# Designing a minibinder for a Colletotrichum Clr5 domain-containing protein

Target, a Clr5 domain-containing protein from Colletotrichum: MGSSHSVTSKPNGYYGLQDISSYAAKLRSTPYYVQQVLQLAKSQQDRFHRIFDEESESNYRIKRGWEMDKYQARQTLAGRKLRRSIRDMDREMAHQLRVNHNKFRARKQRALDVFKYEWKHNNLARRYPYWGRNLTC

Starting binder, 75 residues: MEESIEEVLANPENVLGAVLIPFDDFAIIIVVTRSGDVVVQRLKSLSEIRSFLRGLDPEILRMIRGGSRFLSKFD

Computed backbone of the complex, before any changes:
Amino acid sequence: MGSSHSVTSKPNGYYGLQDISSYAAKLRSTPYYVQQVLQLAKSQQDRFHRIFDEESESNYRIKRGWEMDKYQARQTLAGRKLRRSIRDMDREMAHQLRVNHNKFRARKQRALDVFKYEWKHNNLARRYPYWGRNLTC
Amino acid sequence: MEESIEEVLANPENVLGAVLIPFDDFAIIIVVTRSGDVVVQRLKSLSEIRSFLRGLDPEILRMIRGGSRFLSKFD
């Protein structure tokens, strides 16, 4: 029961299924290779979600910092000098965001390479030969 | 392989689990049915990802959501 002095939302706290015991029972009744696929895929999804969240936070900090600098410029400059300063800040911000994107893209690529390796070494490549094709652009 | 991802997802009560593995401009969707079938499909662009998520049953969407802000940009 929810502590908002209302109904418990326990079913909403579980990973898309009714509860953990029900999910575990259904998973046990499926072939082991299916269990491996779900466990591996979920682990990879969690890793990618974390990387995306970290990138989003990093981008936000960069943008916020430049918005503060632009605010300061608007308080101290005017006319052509202000317009040039804003343009330079936007250019530098775009540069910093590109560098940040490349850093996180490298992390995502490394995570994908680990996933491909795990897929191969759990014999999933033999069972699902199209998997490798679906992992690349 | 015989069934498309669209055919499998048209019957959401038969979905045992679903996982979306995102990259910047593509994603891999993996769906497992209660009969044990596994369907794997690449979503090749942001447009395909956006279209896929818009047509997705809310219950399956909850299966692939993991608290990540990645999916929030497609609200």

The site is mostly helical. The binder's first strand runs along target Leu38, Ala41, Gln45 and Phe48 toward Lys108, while its second and third strands meet the region around target Trp131. All structures and effects on binding described here come from computational models of the complex, not from measurements.

Each variant is compared with the parent sequence, the leading design at that point. Changed residues always belong to the binder, and the residues they touch to the target.

## 1. Pro22 and Gly66

The variant has alanine in place of Pro22, which rests against target Phe48 and His49, and arginine in place of Gly66, which grazes His49. Predicted affinity decreases. The binder has no reliable placement, so contacts cannot explain the loss.

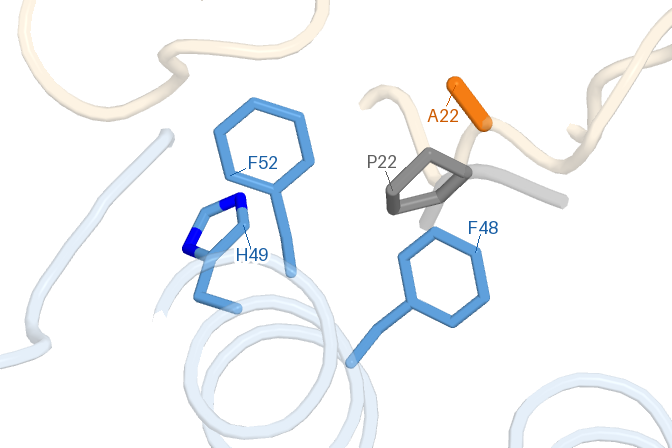
Alanine in place of Pro22 near target Phe48, His49 and Phe52, with the old side chain gray, the new one orange and target residues blue. These views use one predicted model apiece and draw its polar contacts as dashes; the discussion ignores those that don't recur across predictions.

## 2. Glu59 and Met63

The third helix takes proline in place of Glu59, which has no lasting contact, and valine in place of Met63, which brushes target Tyr15 and Gly16. The pair is predicted to impair binding. The modelled arrangement is uncertain, possibly because both new residues suit helices poorly.

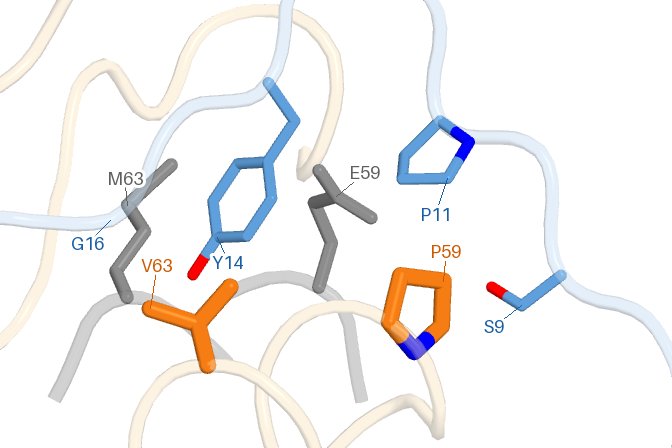
Valine in place of Met63 and proline in place of Glu59, with target Tyr14 and Gly16.

## 3. Met1 and Val32

Leucine goes in place of Met1, which skims target Tyr130, and isoleucine in place of Val32, a second-strand contact for Val34 and Leu38. Predicted affinity falls. Both changes are conservative, yet no dependable complex emerges, and the cause is unclear.

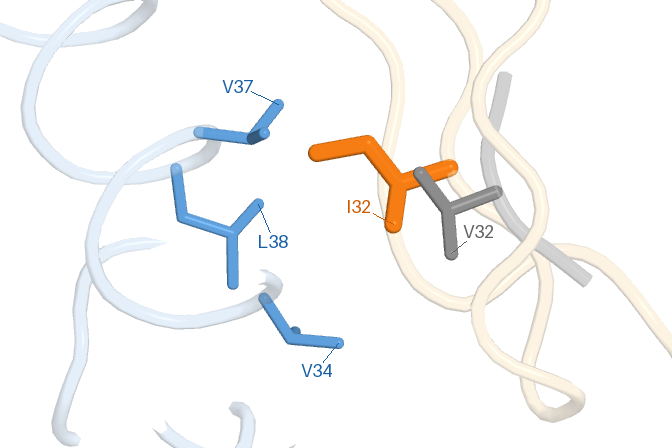
Isoleucine in place of Val32, beside target Val34, Val37 and Leu38.

## 4. Val19 and Ile29

This variant has phenylalanine in place of Val19, which meets target Ala41, Lys42 and Gln45 from the first strand, and valine in place of Ile29, which has no regular partner. Predicted affinity rises sharply, and both changes enter the parent sequence.

Phe19 keeps those contacts and adds Leu38, while Val29 stays out of contact. The backbone of binder Leu20 gains a hydrogen bond to target His49, and that of binder Ile64 loses one to Gln45. The ring probably covers more of the helix's nonpolar surface, though neither change is tested alone.

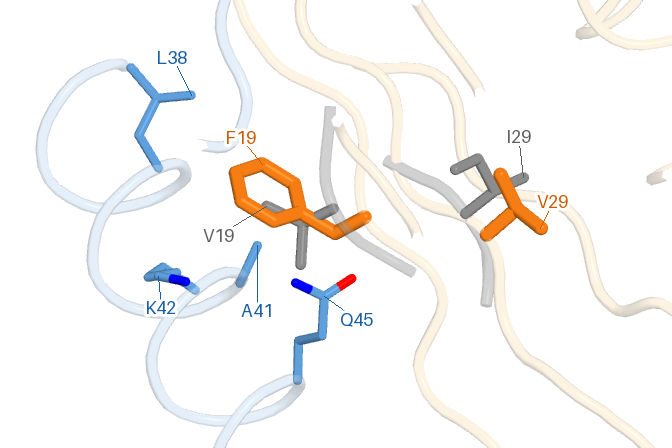
Phenylalanine in place of Val19 and valine in place of Ile29, with target Leu38, Ala41, Lys42 and Gln45.

## 5. Ile21 and Phe23

The first strand takes phenylalanine in place of Ile21, which touches target Gln44, Gln45, Phe48 and Phe115, and isoleucine in place of Phe23, which touches Phe48, Lys108, Gln109 and Leu112. Together they are predicted to improve binding, and both are carried forward.

The binder shifts, with Phe21 trading Phe115 for Ala41 and Ile23 trading Phe48 for Arg105. Binder Asp24 and Gly67 gain hydrogen bonds to target His101 and His49 respectively, while binder Leu20 loses its backbone bonds. Moving the ring along the strand may seat it better against the helices.

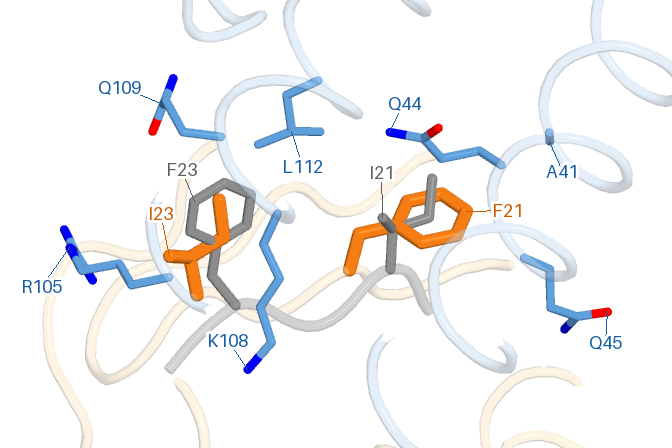
Phenylalanine in place of Ile21 and isoleucine in place of Phe23, with target Gln44, Gln45, Arg105 and Lys108.

## 6. Leu16 and Phe21

Asparagine stands in place of Leu16, which contacts target Lys26 and Leu38, and methionine in place of Phe21, which contacts Ala41, Gln44, Gln45 and Phe48. Predicted affinity falls steeply. In a shifted complex, Asn16 only grazes Val34 and Leu38, and Met21 retains just Gln44 and Phe48. Thinner nonpolar packing at either position could be responsible.

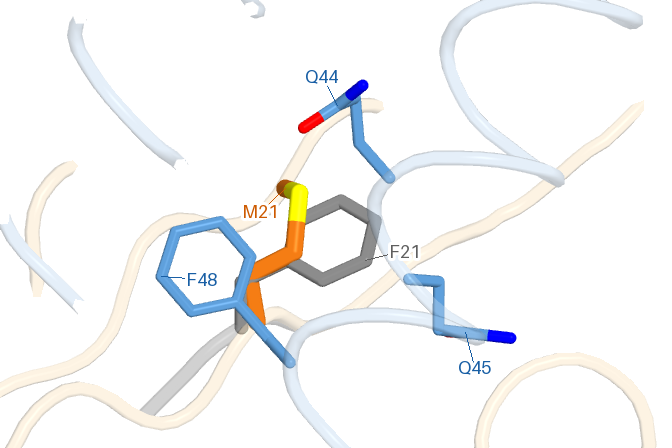
Methionine in place of Phe21 near target Gln44, Gln45 and Phe48, with the parent superimposed on the variant's pose.

## 7. Leu16 and Val40

Here histidine is in place of Leu16, next to target Lys26 and Leu38, and tyrosine in place of Val40, which meets Trp131 and Asn134 from the third strand. These changes are predicted to diminish binding greatly. The binder's position is unresolved; larger, more polar rings may fit poorly at either spot.

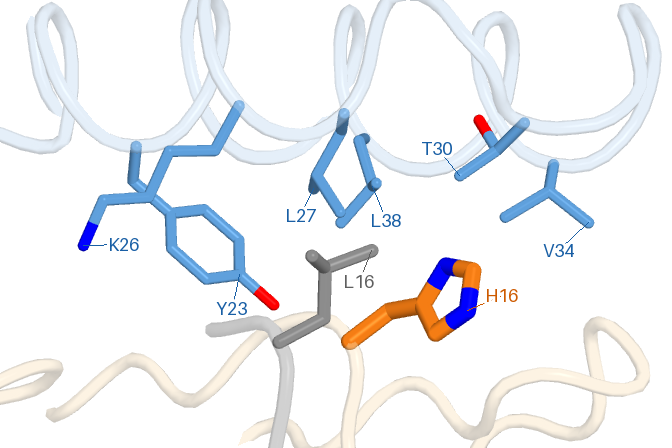
Histidine in place of Leu16, near target Lys26, Thr30 and Leu38.

## 8. Ile30 and Val32

The second strand takes methionine in place of Ile30, which touches target Phe115, and isoleucine in place of Val32, which touches Leu38. Predicted affinity decreases. Met30 adds Trp119 and Trp131, and Ile32 adds Val37, although binder Phe70 loses Gln45. The contacts give no clear reason, and touching more residues need not mean a better fit.

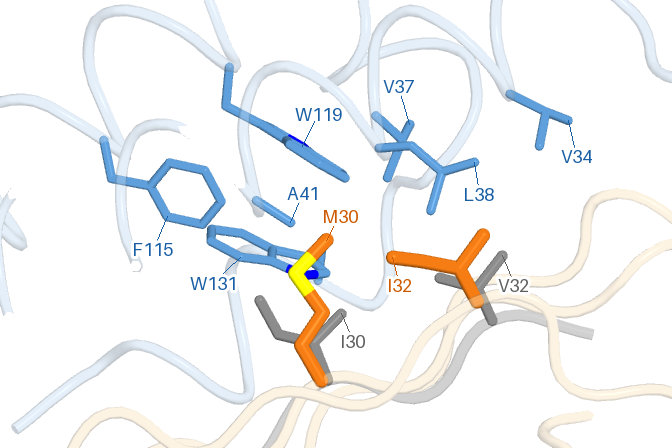
Methionine in place of Ile30 and isoleucine in place of Val32, with target Val37, Leu38, Phe115, Trp119 and Trp131.

## 9. Glu2 and Phe21

The changes are phenylalanine in place of Glu2, which lies against target Tyr130, and valine in place of Phe21, which spans Ala41 to Phe48. A large decrease in predicted affinity follows. No trustworthy placement is found; valine may be too short to stand in for the ring, though Phe2 could contribute.

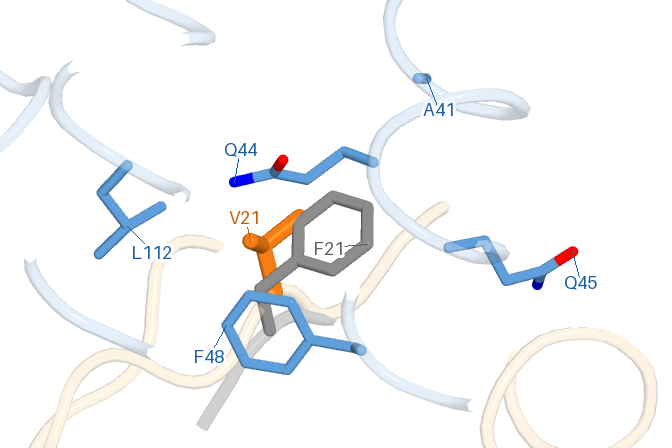
Valine in place of Phe21, overlaid on the parent's pose, with target Ala41, Gln44, Gln45 and Phe48.

## 10. Val40, Arg62 and Lys73

This variant has isoleucine in place of Val40, which contacts target Trp131 and Asn134, and glutamate in place of both Arg62, which lacks a stable partner, and Lys73, which sits near target Lys108. Predicted affinity increases, and all three changes join the parent sequence.

Ile40 keeps the backbone hydrogen bond to Asn134 and additionally reaches Trp119 and Leu135. Neither glutamate makes a lasting contact. Fuller hydrophobic packing, relief of repulsion between the lysines, or both may explain the gain.

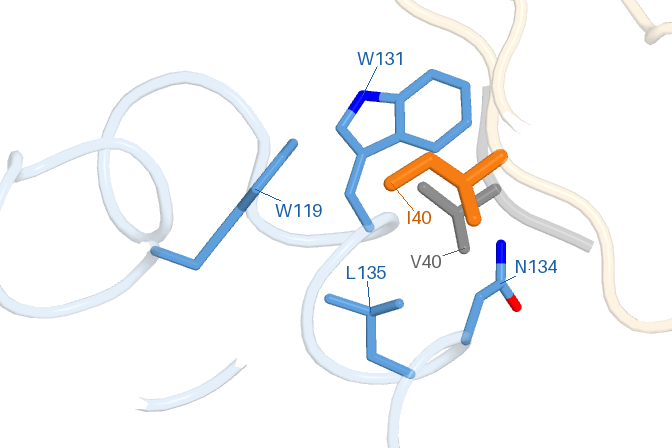
Isoleucine in place of Val40, among target Trp119, Trp131, Asn134 and Leu135.

## 11. Glu2 and Pro22

Proline goes in place of Glu2, beside target Tyr130, and methionine in place of Pro22, against Phe48. The variant is predicted to impair binding. Pro2 makes no consistent contact, Met22 only brushes Phe48 and Lys108, and binder Ser68 and Phe70 let go of Gln45. Proline's rigidity at position 22 may help hold the strand against the target.

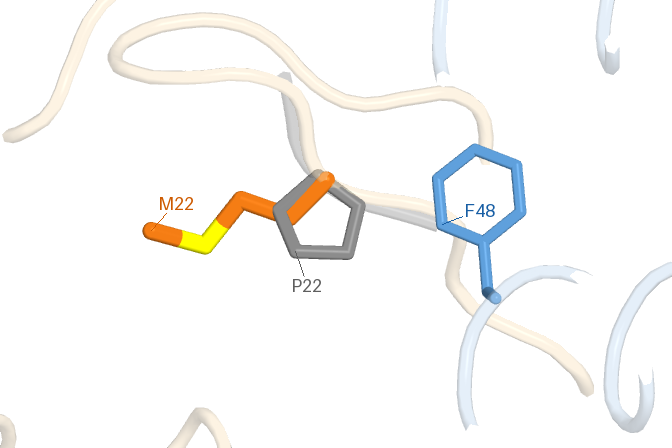
Methionine in place of Pro22, beside target Phe48.

## 12. Glu2 and Asn11

Proline in place of Glu2, the neighbor of target Tyr130, now comes with arginine in place of Asn11, a loop residue off the interface. Predicted affinity is essentially unchanged, and the parent sequence stays. Pro2 touches Tyr130 and Trp131, while Arg11 finds no partner. This suggests that Met22 is the costlier change in the previous variant.

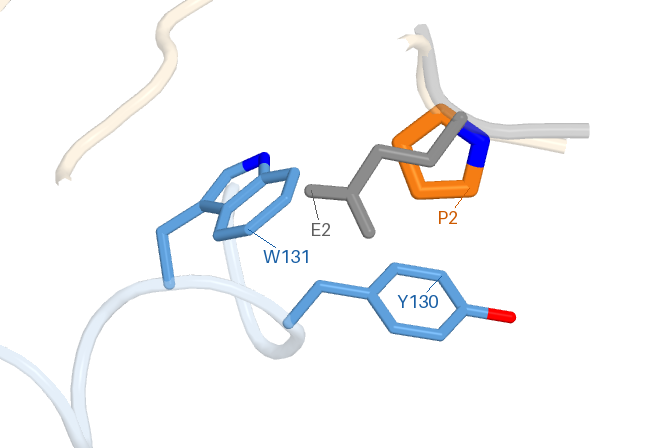
Proline in place of Glu2, with target Tyr130 and Trp131.

## 13. Ala18 and Ile40

Methionine is in place of Ala18, which has no regular contact, and phenylalanine in place of Ile40, which meets target Trp119, Trp131, Asn134 and Leu135. Predicted affinity falls sharply. Met18 skims Tyr15, while Phe40 touches only Tyr130 and Trp131 and loses the backbone bond to Asn134. The ring may be too bulky, as may the tyrosine tried earlier.

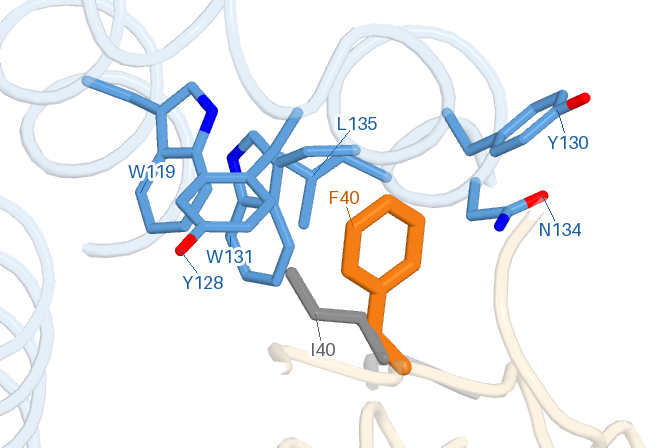
Phenylalanine in place of Ile40, with target Trp119, Tyr130, Trp131 and Asn134.

## 14. Pro22, Phe26 and Arg65

The variant combines methionine in place of Pro22, against target Phe48; arginine in place of Phe26, against Cys137; and proline in place of Arg65, which has no steady partner. It is predicted to diminish binding severely. The binder shifts, Met22 and Arg26 keep only glancing contacts, and Pro65 meets Gly13 and Tyr15. Binder Gly67 loses its bond to His49, perhaps because proline distorts the third helix.

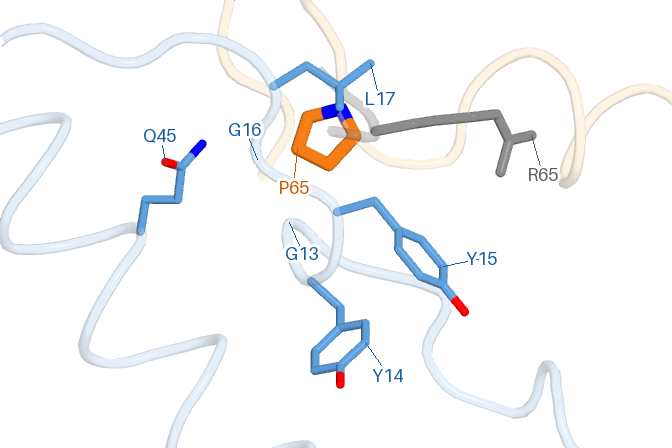
Proline in place of Arg65, near target Gly13 and Tyr15.

## 15. Ile23 and Phe70

Valine goes in place of Ile23, which touches target Phe48, Arg105, Lys108 and Gln109, and threonine in place of Phe70, a loop residue covering Gln45, Phe48, His49 and Phe52. Predicted affinity decreases. Val23 exchanges Gln109 for Leu112, whereas Thr70 keeps only Phe52, making the missing ring the likelier cause.

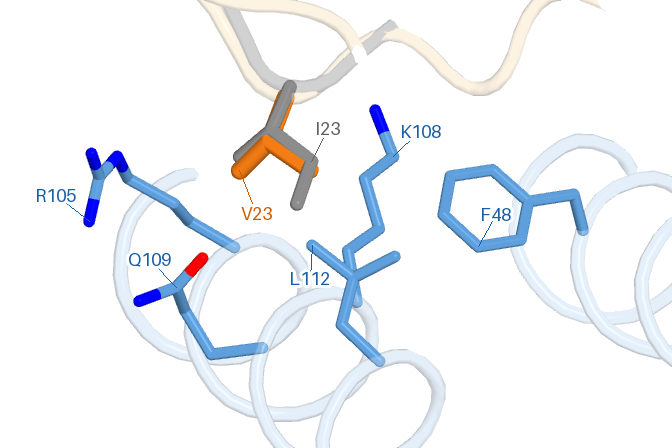
Valine in place of Ile23, with target Phe48, Arg105, Lys108 and Leu112.

## 16. Ala18, Phe21 and Val38

This variant has leucine in place of Ala18, serine in place of Phe21 and tyrosine in place of Val38. Ala18 has no lasting partner, Phe21 meets target Gln44, Gln45 and Phe48, and Val38 meets Val37, Tyr128 and, through its backbone, Trp131. Predicted affinity decreases greatly. With no reliable complex, lost packing at 21 and crowding at 38 remain conjectures.

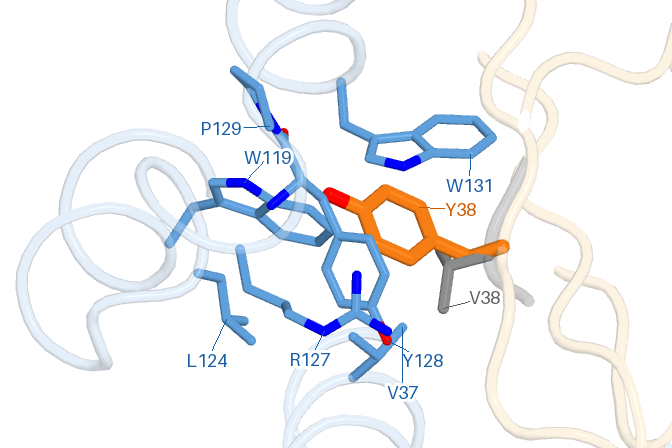
Tyrosine in place of Val38, overlaid on the parent's pose, with target Val37, Tyr128 and Trp131.

## 17. Phe21 and Arg34

Glutamate stands in place of Phe21, against target Gln44, Gln45 and Phe48, and histidine in place of Arg34, which hydrogen-bonds to Tyr23 and touches Lys26. The pair is predicted to impair binding heavily. The binder's placement is uncertain. Burying a charge beside Phe48 is probably costly, and histidine lacks arginine's reach.

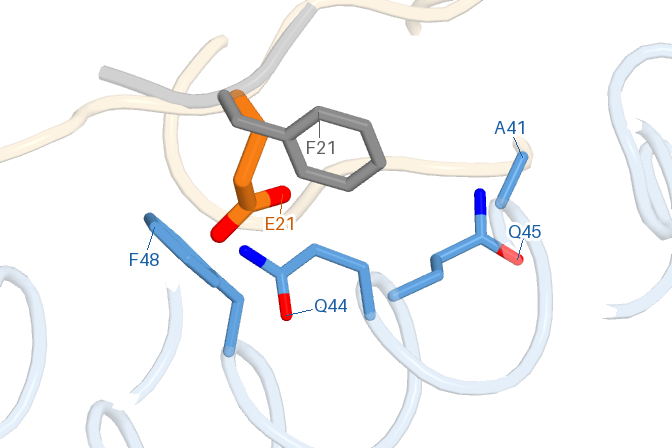
Glutamate in place of Phe21, overlaid on the parent's pose, with target Gln44, Gln45 and Phe48.

## 18. Glu2 and Phe19

The changes are glutamine in place of Glu2, beside target Tyr130, and isoleucine in place of Phe19, which now contacts Tyr15, Leu38 and Ala41. Predicted affinity falls steeply, and the binder cannot be placed with confidence. Like the original valine, isoleucine may cover too little surface at 19.

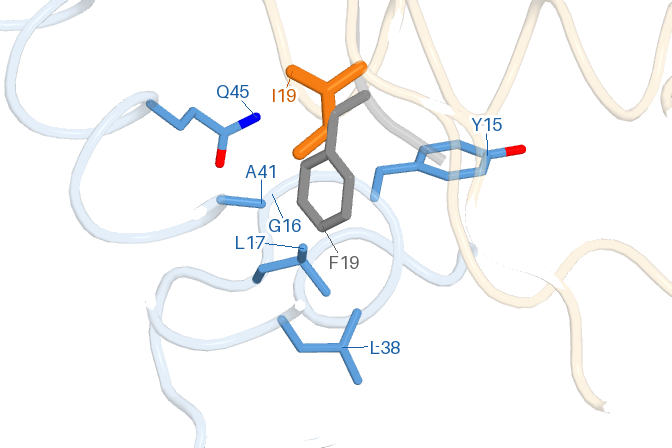
Isoleucine in place of Phe19, with target Tyr15, Leu38 and Ala41.

## 19. Phe19 and Phe70

Threonine goes in place of both Phe19, against target Tyr15, Leu38 and Ala41, and Phe70, against Gln45, Phe48, His49 and Phe52. The variant is predicted to diminish binding greatly. No dependable arrangement emerges, plausibly because small polar side chains cannot replace the rings' broad surfaces.

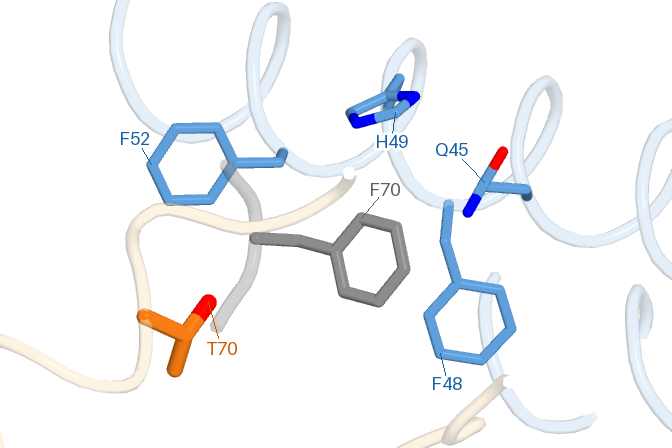
Threonine in place of Phe70, overlaid on the parent's pose, with target Gln45, Phe48, His49 and Phe52.

## The final design and what the target wants

Variant 10 is the best overall, with predicted affinity far above the start. It carries Phe19, Phe21, Ile23, Val29, Ile40, Glu62 and Glu73.

Final binder: MEESIEEVLANPENVLGAFLFPIDDFAIVIVVTRSGDVVIQRLKSLSEIRSFLRGLDPEILEMIRGGSRFLSEFD

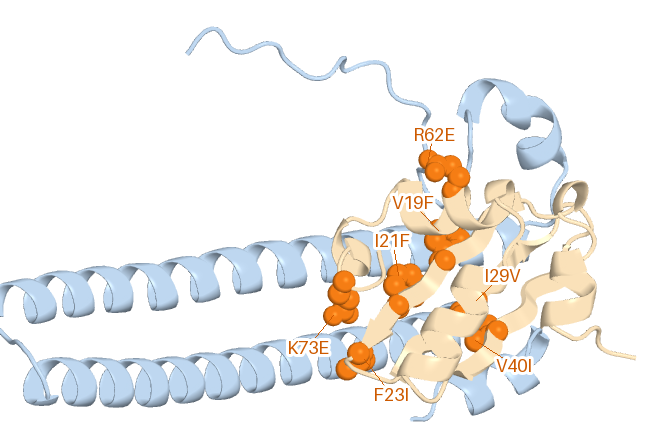
The final complex, with the target pale blue, the binder pale orange and side chains that differ from the start as orange spheres.

The predictions favor phenylalanine at binder positions 19, 21 and 70, lining the target helix from Leu38 to Phe52, supported by nonpolar Leu16, Pro22 and Ile23. At binder position 40 they favor a branched aliphatic side chain between target Trp119, Trp131 and Leu135, with its backbone bonded to Asn134. Polar contacts border this core: binder Asp24 and Arg69 form salt bridges with target Arg105 and Asp53 respectively, and binder Arg34 hydrogen-bonds to target Tyr23.

Because the changes come in groups, each preference is an inference. The predictions disfavor smaller or polar replacements for those three phenylalanines, polar residues at 16, aromatic rings at 40, extra bulk at 30 and 32, proline in the third helix, and possibly positive charge near target Lys108.